The starting design was a 123-residue nanobody (VHH) modelled against a YdhG-like domain-containing protein from Lactobacillaceae.

Target sequence: MKKYNQIEDYLADLAPMQLEVVQIMRELLLDAAPGASEVISYNMPAIKQNGQVLVYFAATKSHLGFYPTAAPIVAFADRLQNYETSKGTIKIPYDRPLPVKLIRDIVAYRIGQAGGAKK

Starting binder sequence: QVQLVESGGGLVQPGGSLRLSCAASGRLFSAYLINWVRQPPGKGLEWVSGIQGIGGKAVYADSVEGRFTIIRDNDKKMVYLQMTSLKTEDTAVYYCAKDKNNEYFGGGDYDSEGQGTQVTVSS

Predicted structure:
């Protein structure tokens, strides 16, 4: 399994359409979490703030995987009805728009959790 | 946050052509579906066309399909509506708009801050 040390190495392996989606997702997530940094965690892109990873994301063959942890998926269940979800995973098909407001709201939820979860 | 400003409207004869421009400013333009909506005289808003940021998929209302073309340039932060074979029924104020949720083509919760651009199709 190829290991990535930095996001540029991850991006270099993406197909052109996957790269476009991931680049837009990067911009969206950094805008939603001012002051966050980009990291590789669990061998995929993630954004990190105040020592905690807020969310992960990765391009797959068929969809963009968005991994905000399990709690937001429960909290946003009513707004996730049209997406395939599992524990910690939201699948965003490549042929659908990125749900900008939903993603921003999920990141805001994670920021609130992370701020309260500092020990 | 994306702000959108329309231009390029004018007076044109039936059968004529016109190209509308939508200039964007702010962050995340590439993430948003951009739509053209129009308001005919004395009527409510009518969705015309939309174009996805990723992949450039374009969708059109039945009334304009085959006559209008929506075009997007993410590098220049521009969307255009190329209108041909114009009819008097196309007379309206045209707005470019994003949908706050960004989940569906032709969604009805538009976030337009521009004044629009008037298109008048008349003999």
């Amino acid at each position: 399994m190829k290991k990535y040390n930095q996001i540029e190495d991850y991006l270099a392996d993406l197909a052109p359409m996957q790269l476009e989606v991931v680049q837009i997702m990067r911009e969206l997530l950094l805008d939603a979490a001012p002051g966050a940094s980009e990291v590789i965690s669990y061998n995929m892109p993630a954004i990190k703030q105040n020592g905690q990873v807020l969310v992960y994301f990765a391009a797959t063959k068929s969809h963009l995987g968005f991994y905000p942890t399990a709690a937001p998926i429960v909290a946003f269940a009513d707004r996730l009805q049209n997406y395939e979800t599992s524990k910690g995973t939201i699948k965003i098909p490549y042929d659908r728009p990125l749900p900008v407001k939903l993603i921003r709201d999920i990141v805001a939820y994670r920021i609130g959790q992370a701020g309260g979860a500092k020990k | 946050q994306v702000q959108l400003v329309e231009s390029g409207g004018g007076l044109v004869q039936p059968g004529g052509s016109l190209r509308l421009s939508c200039a964007a400013s702010g962050r995340l333009f590439s993430a948003y579906l951009i739509n053209w909506v129009r308001q005919p005289p004395g009527k409510g808003l009518e969705w015309v066309s939309g174009i996805q940021g990723i992949g450039g998929k374009a969708v059109y209302a039945d009334s304009v399909e085959g006559r209008f073309t929506i075009i997007r340039d993410n590098d220049k932060k521009m969307v255009y509506l190329q209108m041909t074979s114009l009819k008097t029924e196309d007379t309206a104020v045209y707005y470019c708009a994003k949908d706050k949720n960004n989940e569906y083509f032709g969604g009805g919760d538009y976030d337009s801050e521009g004044q629009g651009t008037q298109v008048t199709v008349s003999s």

All structures and outcomes were computed, not measured in a laboratory. Numbering is sequential along each chain and follows no antibody scheme.

Against the target's helices, binder R27 formed a salt bridge with target D31. Binder L28 lay against target E27, L28 and D31, its backbone hydrogen-bonding to E27. Binder S30 touched target I24, binder Y32 touched target V100, and binder I54 sat among target E20, V21, I24 and L98. Binder N102 hydrogen-bonded to the backbone of target L98 and rested on target V100, binder E103 met target P99, and binder Y104 hydrogen-bonded to target N82. Each mutation was made in the best binder so far, termed the incumbent.

## Variant 1: E103V

Per the model, E103V probably lowered affinity sharply. The glutamate had rested against target P99, whereas with valine the binder could not be placed reliably. A short, branched, nonpolar side chain may lack the reach or polarity needed here. E103 was retained.

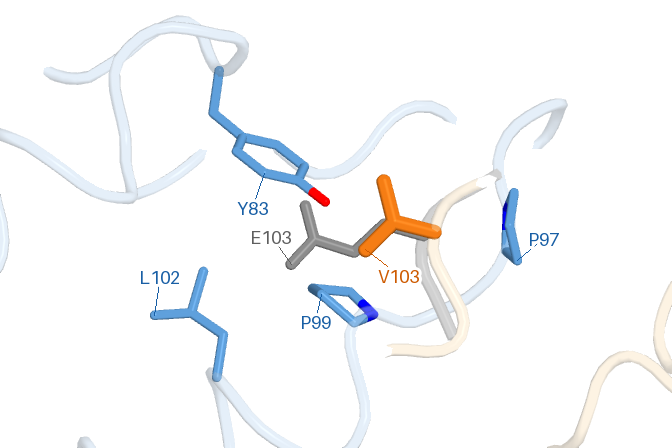
E103V with target Y83, P97, P99 and L102, showing the old side chain in gray, the new in orange and target residues in blue. Each close-up shows one of several predicted models, with close polar atoms joined by dashes; the description keeps to bonds found in a majority of the models.

## Variant 2: N101L

With N101L, predicted affinity stayed near the incumbent's. The asparagine had only grazed target P99, V100 and K101. Leucine packed against K101, but binder I54 lost contact with target E20, possibly offsetting any benefit. The mutation was not adopted.

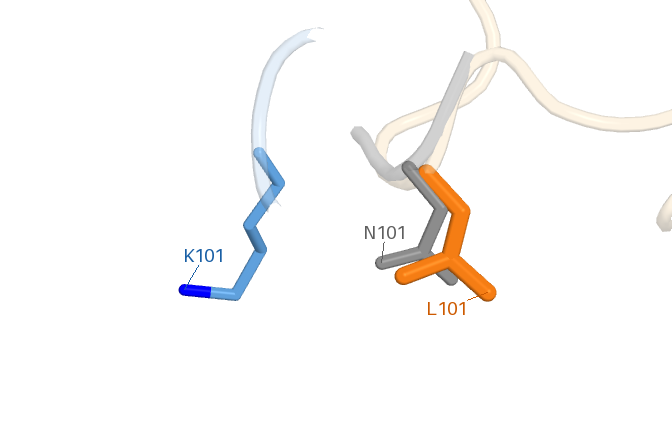
N101L beside target K101.

## Variant 3: A31E

Bearing A31E, the binder was predicted to bind much less strongly. Alanine had lain at the edge of contact with target I24 and V100, and glutamate yielded no dependable binding geometry. A larger, charged group was probably hard to accommodate beside these hydrophobic residues. A31 remained.

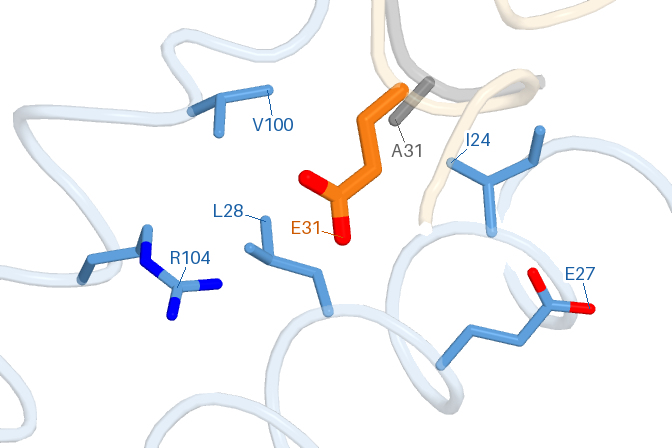
A31E with target I24, E27, L28, V100 and R104.

## Variant 4: L33V

L33V likely made the nanobody a tighter binder than the incumbent, according to the prediction. Leucine had scarcely met target P97, whereas valine packed against it, and binder Q52 gained a hydrogen bond to the backbone of target R96. The shorter side chain may have let this target loop settle closer. This variant became the incumbent.

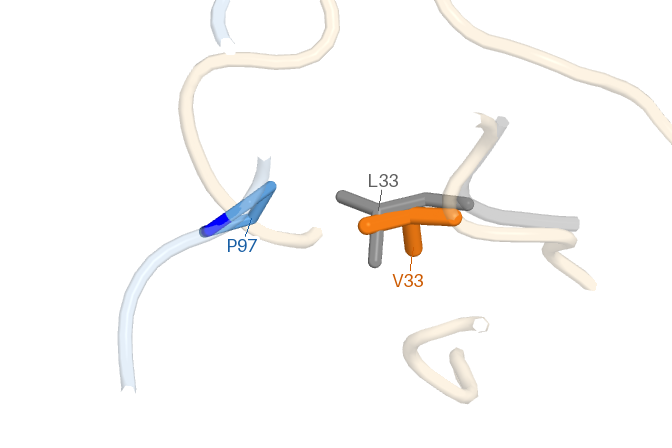
L33V beside target P97.

## Variant 5: Q52E

The Q52E variant was dropped, with far worse predicted binding. Glutamine had hydrogen-bonded to the backbone of target R96 and contacted target P97; glutamate gave no credible complex. Although similar in shape, it lacks the amide donor, and its charge may have been unfavorable near target D95.

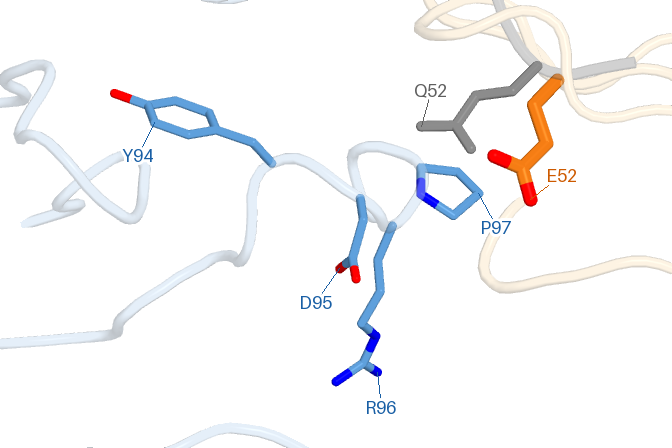
Q52E with target Y94, D95, R96 and P97.

## Variant 6: Y104L

In the model, Y104L reduced affinity substantially. The incumbent's tyrosine only brushed target P97, as did leucine. The losses lay elsewhere: binder Q52 lost its hydrogen bond to target R96, while target V100 lost both a backbone hydrogen bond with binder N101 and packing from binder N102. Tyrosine may therefore have supported the binding loop's shape, and it was retained.

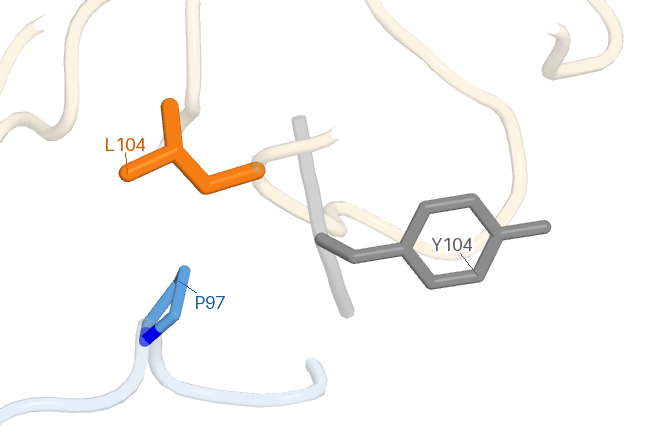
Y104L beside target P97.

## Variant 7: N101Q

Under N101Q, the incumbent's computed affinity was essentially preserved. Glutamine kept the backbone-to-backbone hydrogen bond with target V100 and added packing against target K101. The extra contact brought no evident advantage, so the incumbent stood.

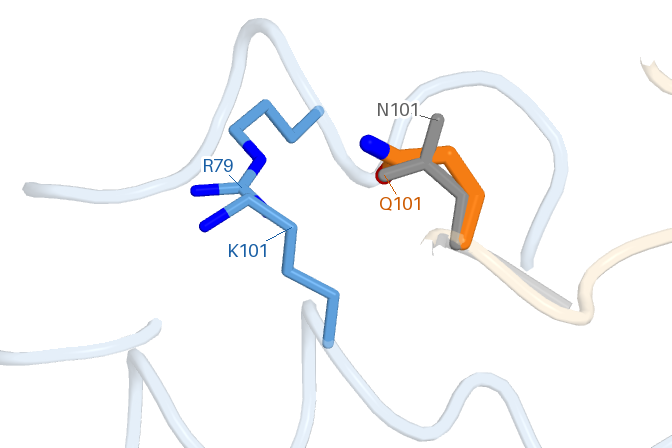
N101Q with target R79 and K101.

## Variant 8: Q52G

Carrying Q52G, the binder was expected to bind far more weakly. Glycine removed the side chain that had engaged target R96 and P97, and no reliable placement emerged. Lost contact and greater loop flexibility may both have contributed. The mutation was discarded.

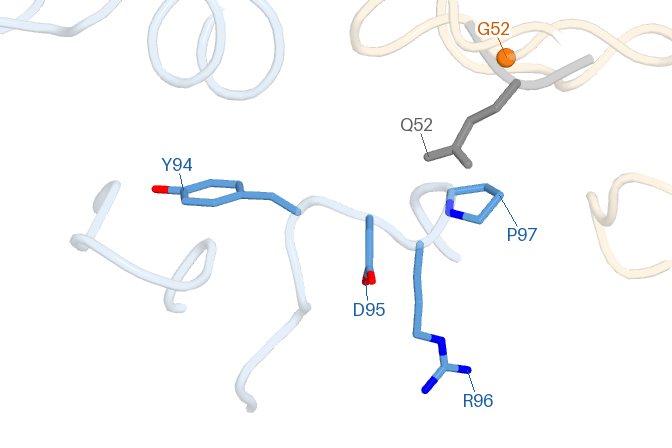
Q52G with target Y94, D95, R96 and P97.

## Variant 9: N101S

N101S likely left the modelled binder neither tighter nor looser. Serine, like asparagine, hydrogen-bonded to target V100 through the main chain, which plausibly explained why the side chain mattered little. The incumbent was unchanged.

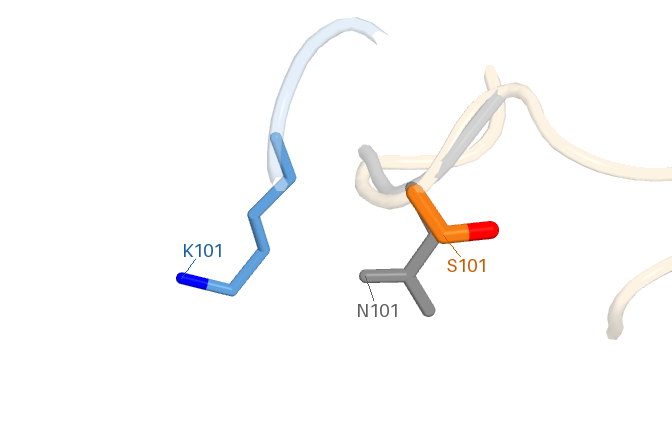
N101S beside target K101.

## Variant 10: Q52M

The Q52M variant was kept as the new incumbent, with better predicted binding. Methionine gave up the hydrogen bond to the backbone of target R96 but extended its packing across target D95, R96 and P97. Together with the glutamate and glycine results, this suggested that a long, uncharged side chain mattered more than that hydrogen bond.

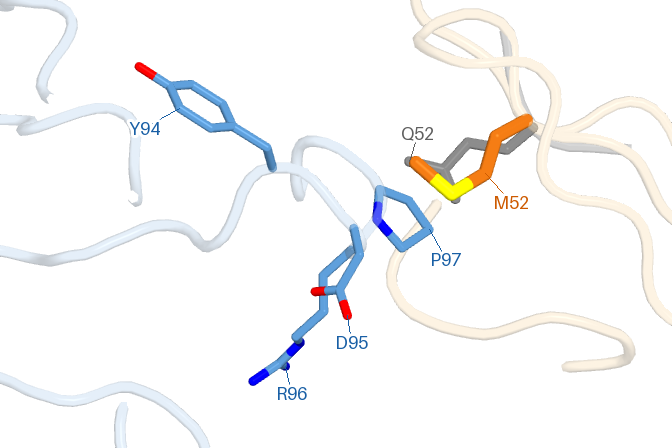
Q52M with target Y94, D95, R96 and P97.

## Variant 11: N102V

By the model's estimate, N102V probably caused a large loss of affinity. Asparagine had hydrogen-bonded to the backbone of target L98 and leaned on target V100; valine, which has no polar side-chain group, held no consistent contact. Binder N101 gained packing against target K101 but lost its backbone bond to target V100. The amide appeared to anchor this binder loop, and N102 stayed.

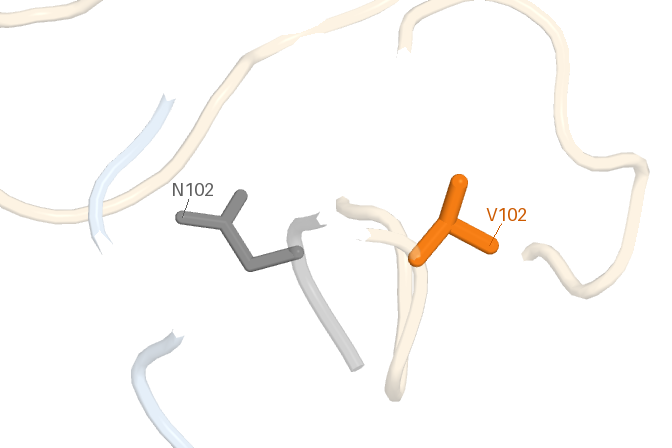
N102V, with the old binder laid onto the new pose and no target residue close enough to draw.

## Variant 12: K100S

Predicted affinity after K100S roughly matched the incumbent's. Lysine had only skimmed target V100 and K101, and serine skimmed K101 alone. New hydrogen bonds joined the backbone of binder G55 to target E20, and binder K57 to the backbone of target D95, without a clear benefit. The mutation was not carried forward.

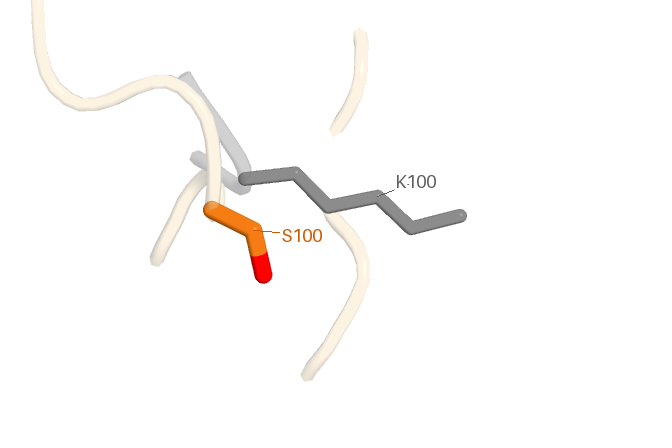
K100S, with no target residue near enough to be shown.

## Variant 13: I54H

With the I54H substitution, the binder was predicted to bind more strongly. Isoleucine had packed against target E20, V21, I24 and L98. Histidine contacted target E20, V21 and P97 and hydrogen-bonded to the backbones of target Y94 and R96. Binder G55 and K57 also formed the bonds seen with K100S. Since those had not sufficed there, the gain probably came from the imidazole ring's combination of packing and hydrogen bonding. This variant became the incumbent.

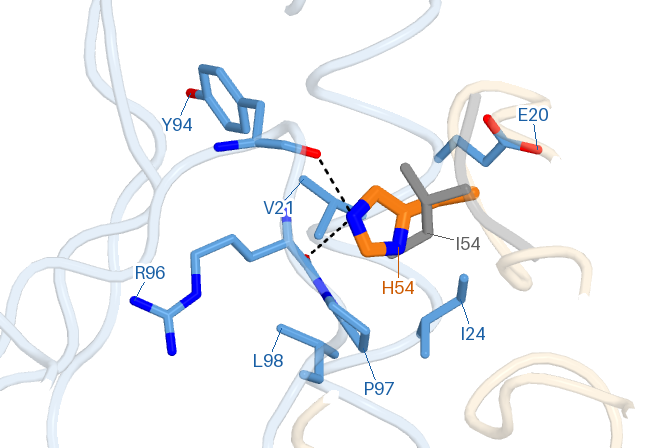
I54H with target E20, V21, I24, Y94, R96, P97 and L98.

## Variant 14: K100D

K100D likely made binding neither tighter nor looser in the model. Both side chains made only marginal contact with target V100 and K101, although binder E103 gained a hydrogen bond to target Y83. Tolerance of a charge reversal suggested that this position contributed little. The incumbent stood.

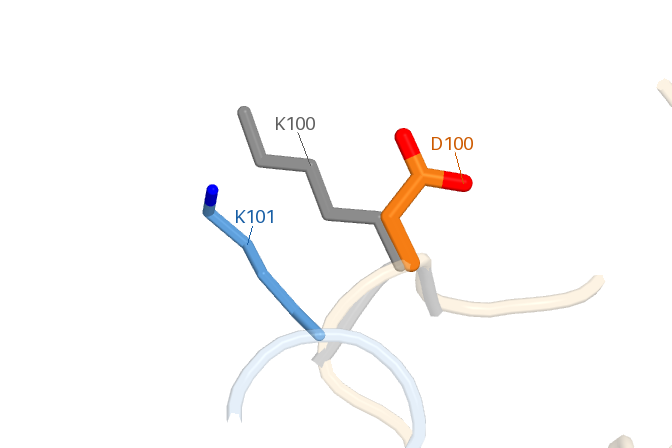
K100D beside target K101.

## Variant 15: R27K

The R27K variant brought no clear gain or loss in predicted binding. Lysine preserved the salt bridge with target D31, suggesting that either positive side chain could serve. Binder K100 also gained a main-chain hydrogen bond with target K101, but the mutation was not adopted.

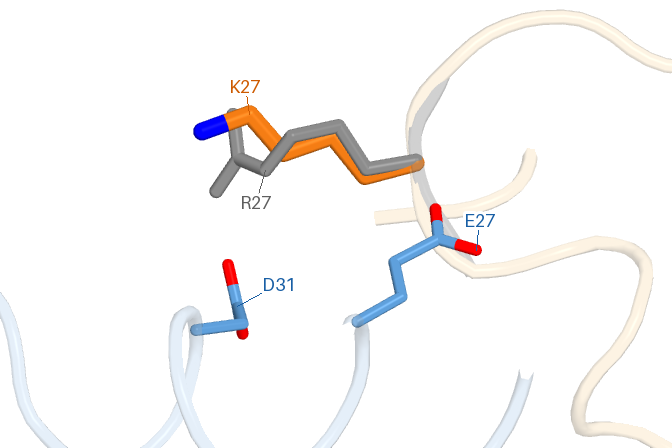
R27K with target E27 and D31.

## Variant 16: A31Q

Per the model, A31Q probably weakened affinity severely. Replacing the alanine near target I24 and V100 again left the binder without a trustworthy placement. Because neutral glutamine fared like glutamate, bulk was a likelier cause than charge alone. A31 was kept.

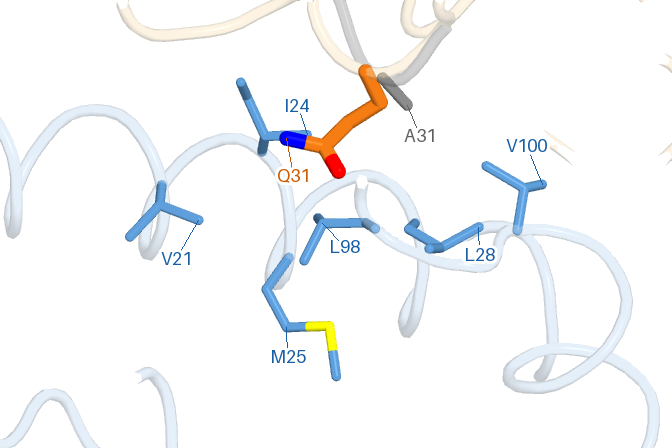
A31Q laid onto the earlier design's pose, with target V21, I24, M25, L28, L98 and V100.

## Variant 17: H54Y

H54Y retained approximately the incumbent's predicted affinity. Tyrosine still contacted target E20 and V21 but exchanged target P97 for I24, Y94 and L98. It hydrogen-bonded to the target backbone at R96 and L98, where histidine had used Y94 and R96. The two polar rings appeared to fill the same role, and H54 remained.

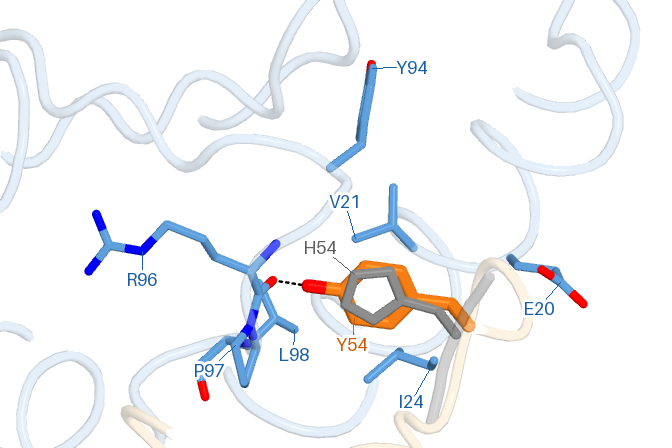
H54Y with target E20, V21, I24, Y94, R96, P97 and L98.

## The final design and the target's preferences

The best design carried L33V, Q52M and I54H. Its interface was modelled with confidence, and its predicted binding was far better than the starting design's.

Final binder sequence: QVQLVESGGGLVQPGGSLRLSCAASGRLFSAYVINWVRQPPGKGLEWVSGIMGHGGKAVYADSVEGRFTIIRDNDKKMVYLQMTSLKTEDTAVYYCAKDKNNEYFGGGDYDSEGQGTQVTVSS

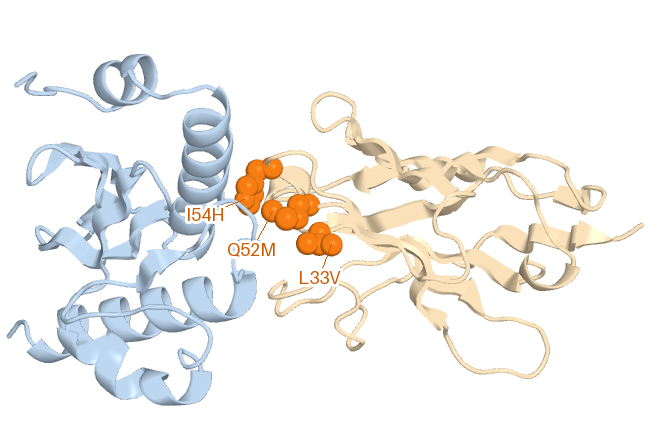
The final complex, with the target in pale blue, the binder in pale orange and binder side chains V33, M52 and H54 as orange spheres.

The predictions favored close engagement of the target's Y94–P99 loop, where all three adopted residues packed against P97. On the binder, they favored compact valine at 33, long, uncharged methionine at 52, and a hydrogen-bonding aromatic ring, histidine or tyrosine, at 54. Binder N102 supplied an amide for the backbone of target L98, and a positive residue at binder 27 paired with target D31. Binder L28, S30 and Y32 added packing, and binder G55 and K57 added hydrogen bonds, although none of these was varied.

Binder positions 100 and 101 tolerated every substitution tried without a clear gain. The predictions disfavored enlarging binder A31, placing glutamate or glycine at 52, and replacing binder N102, E103 or Y104 with the aliphatic residues tested.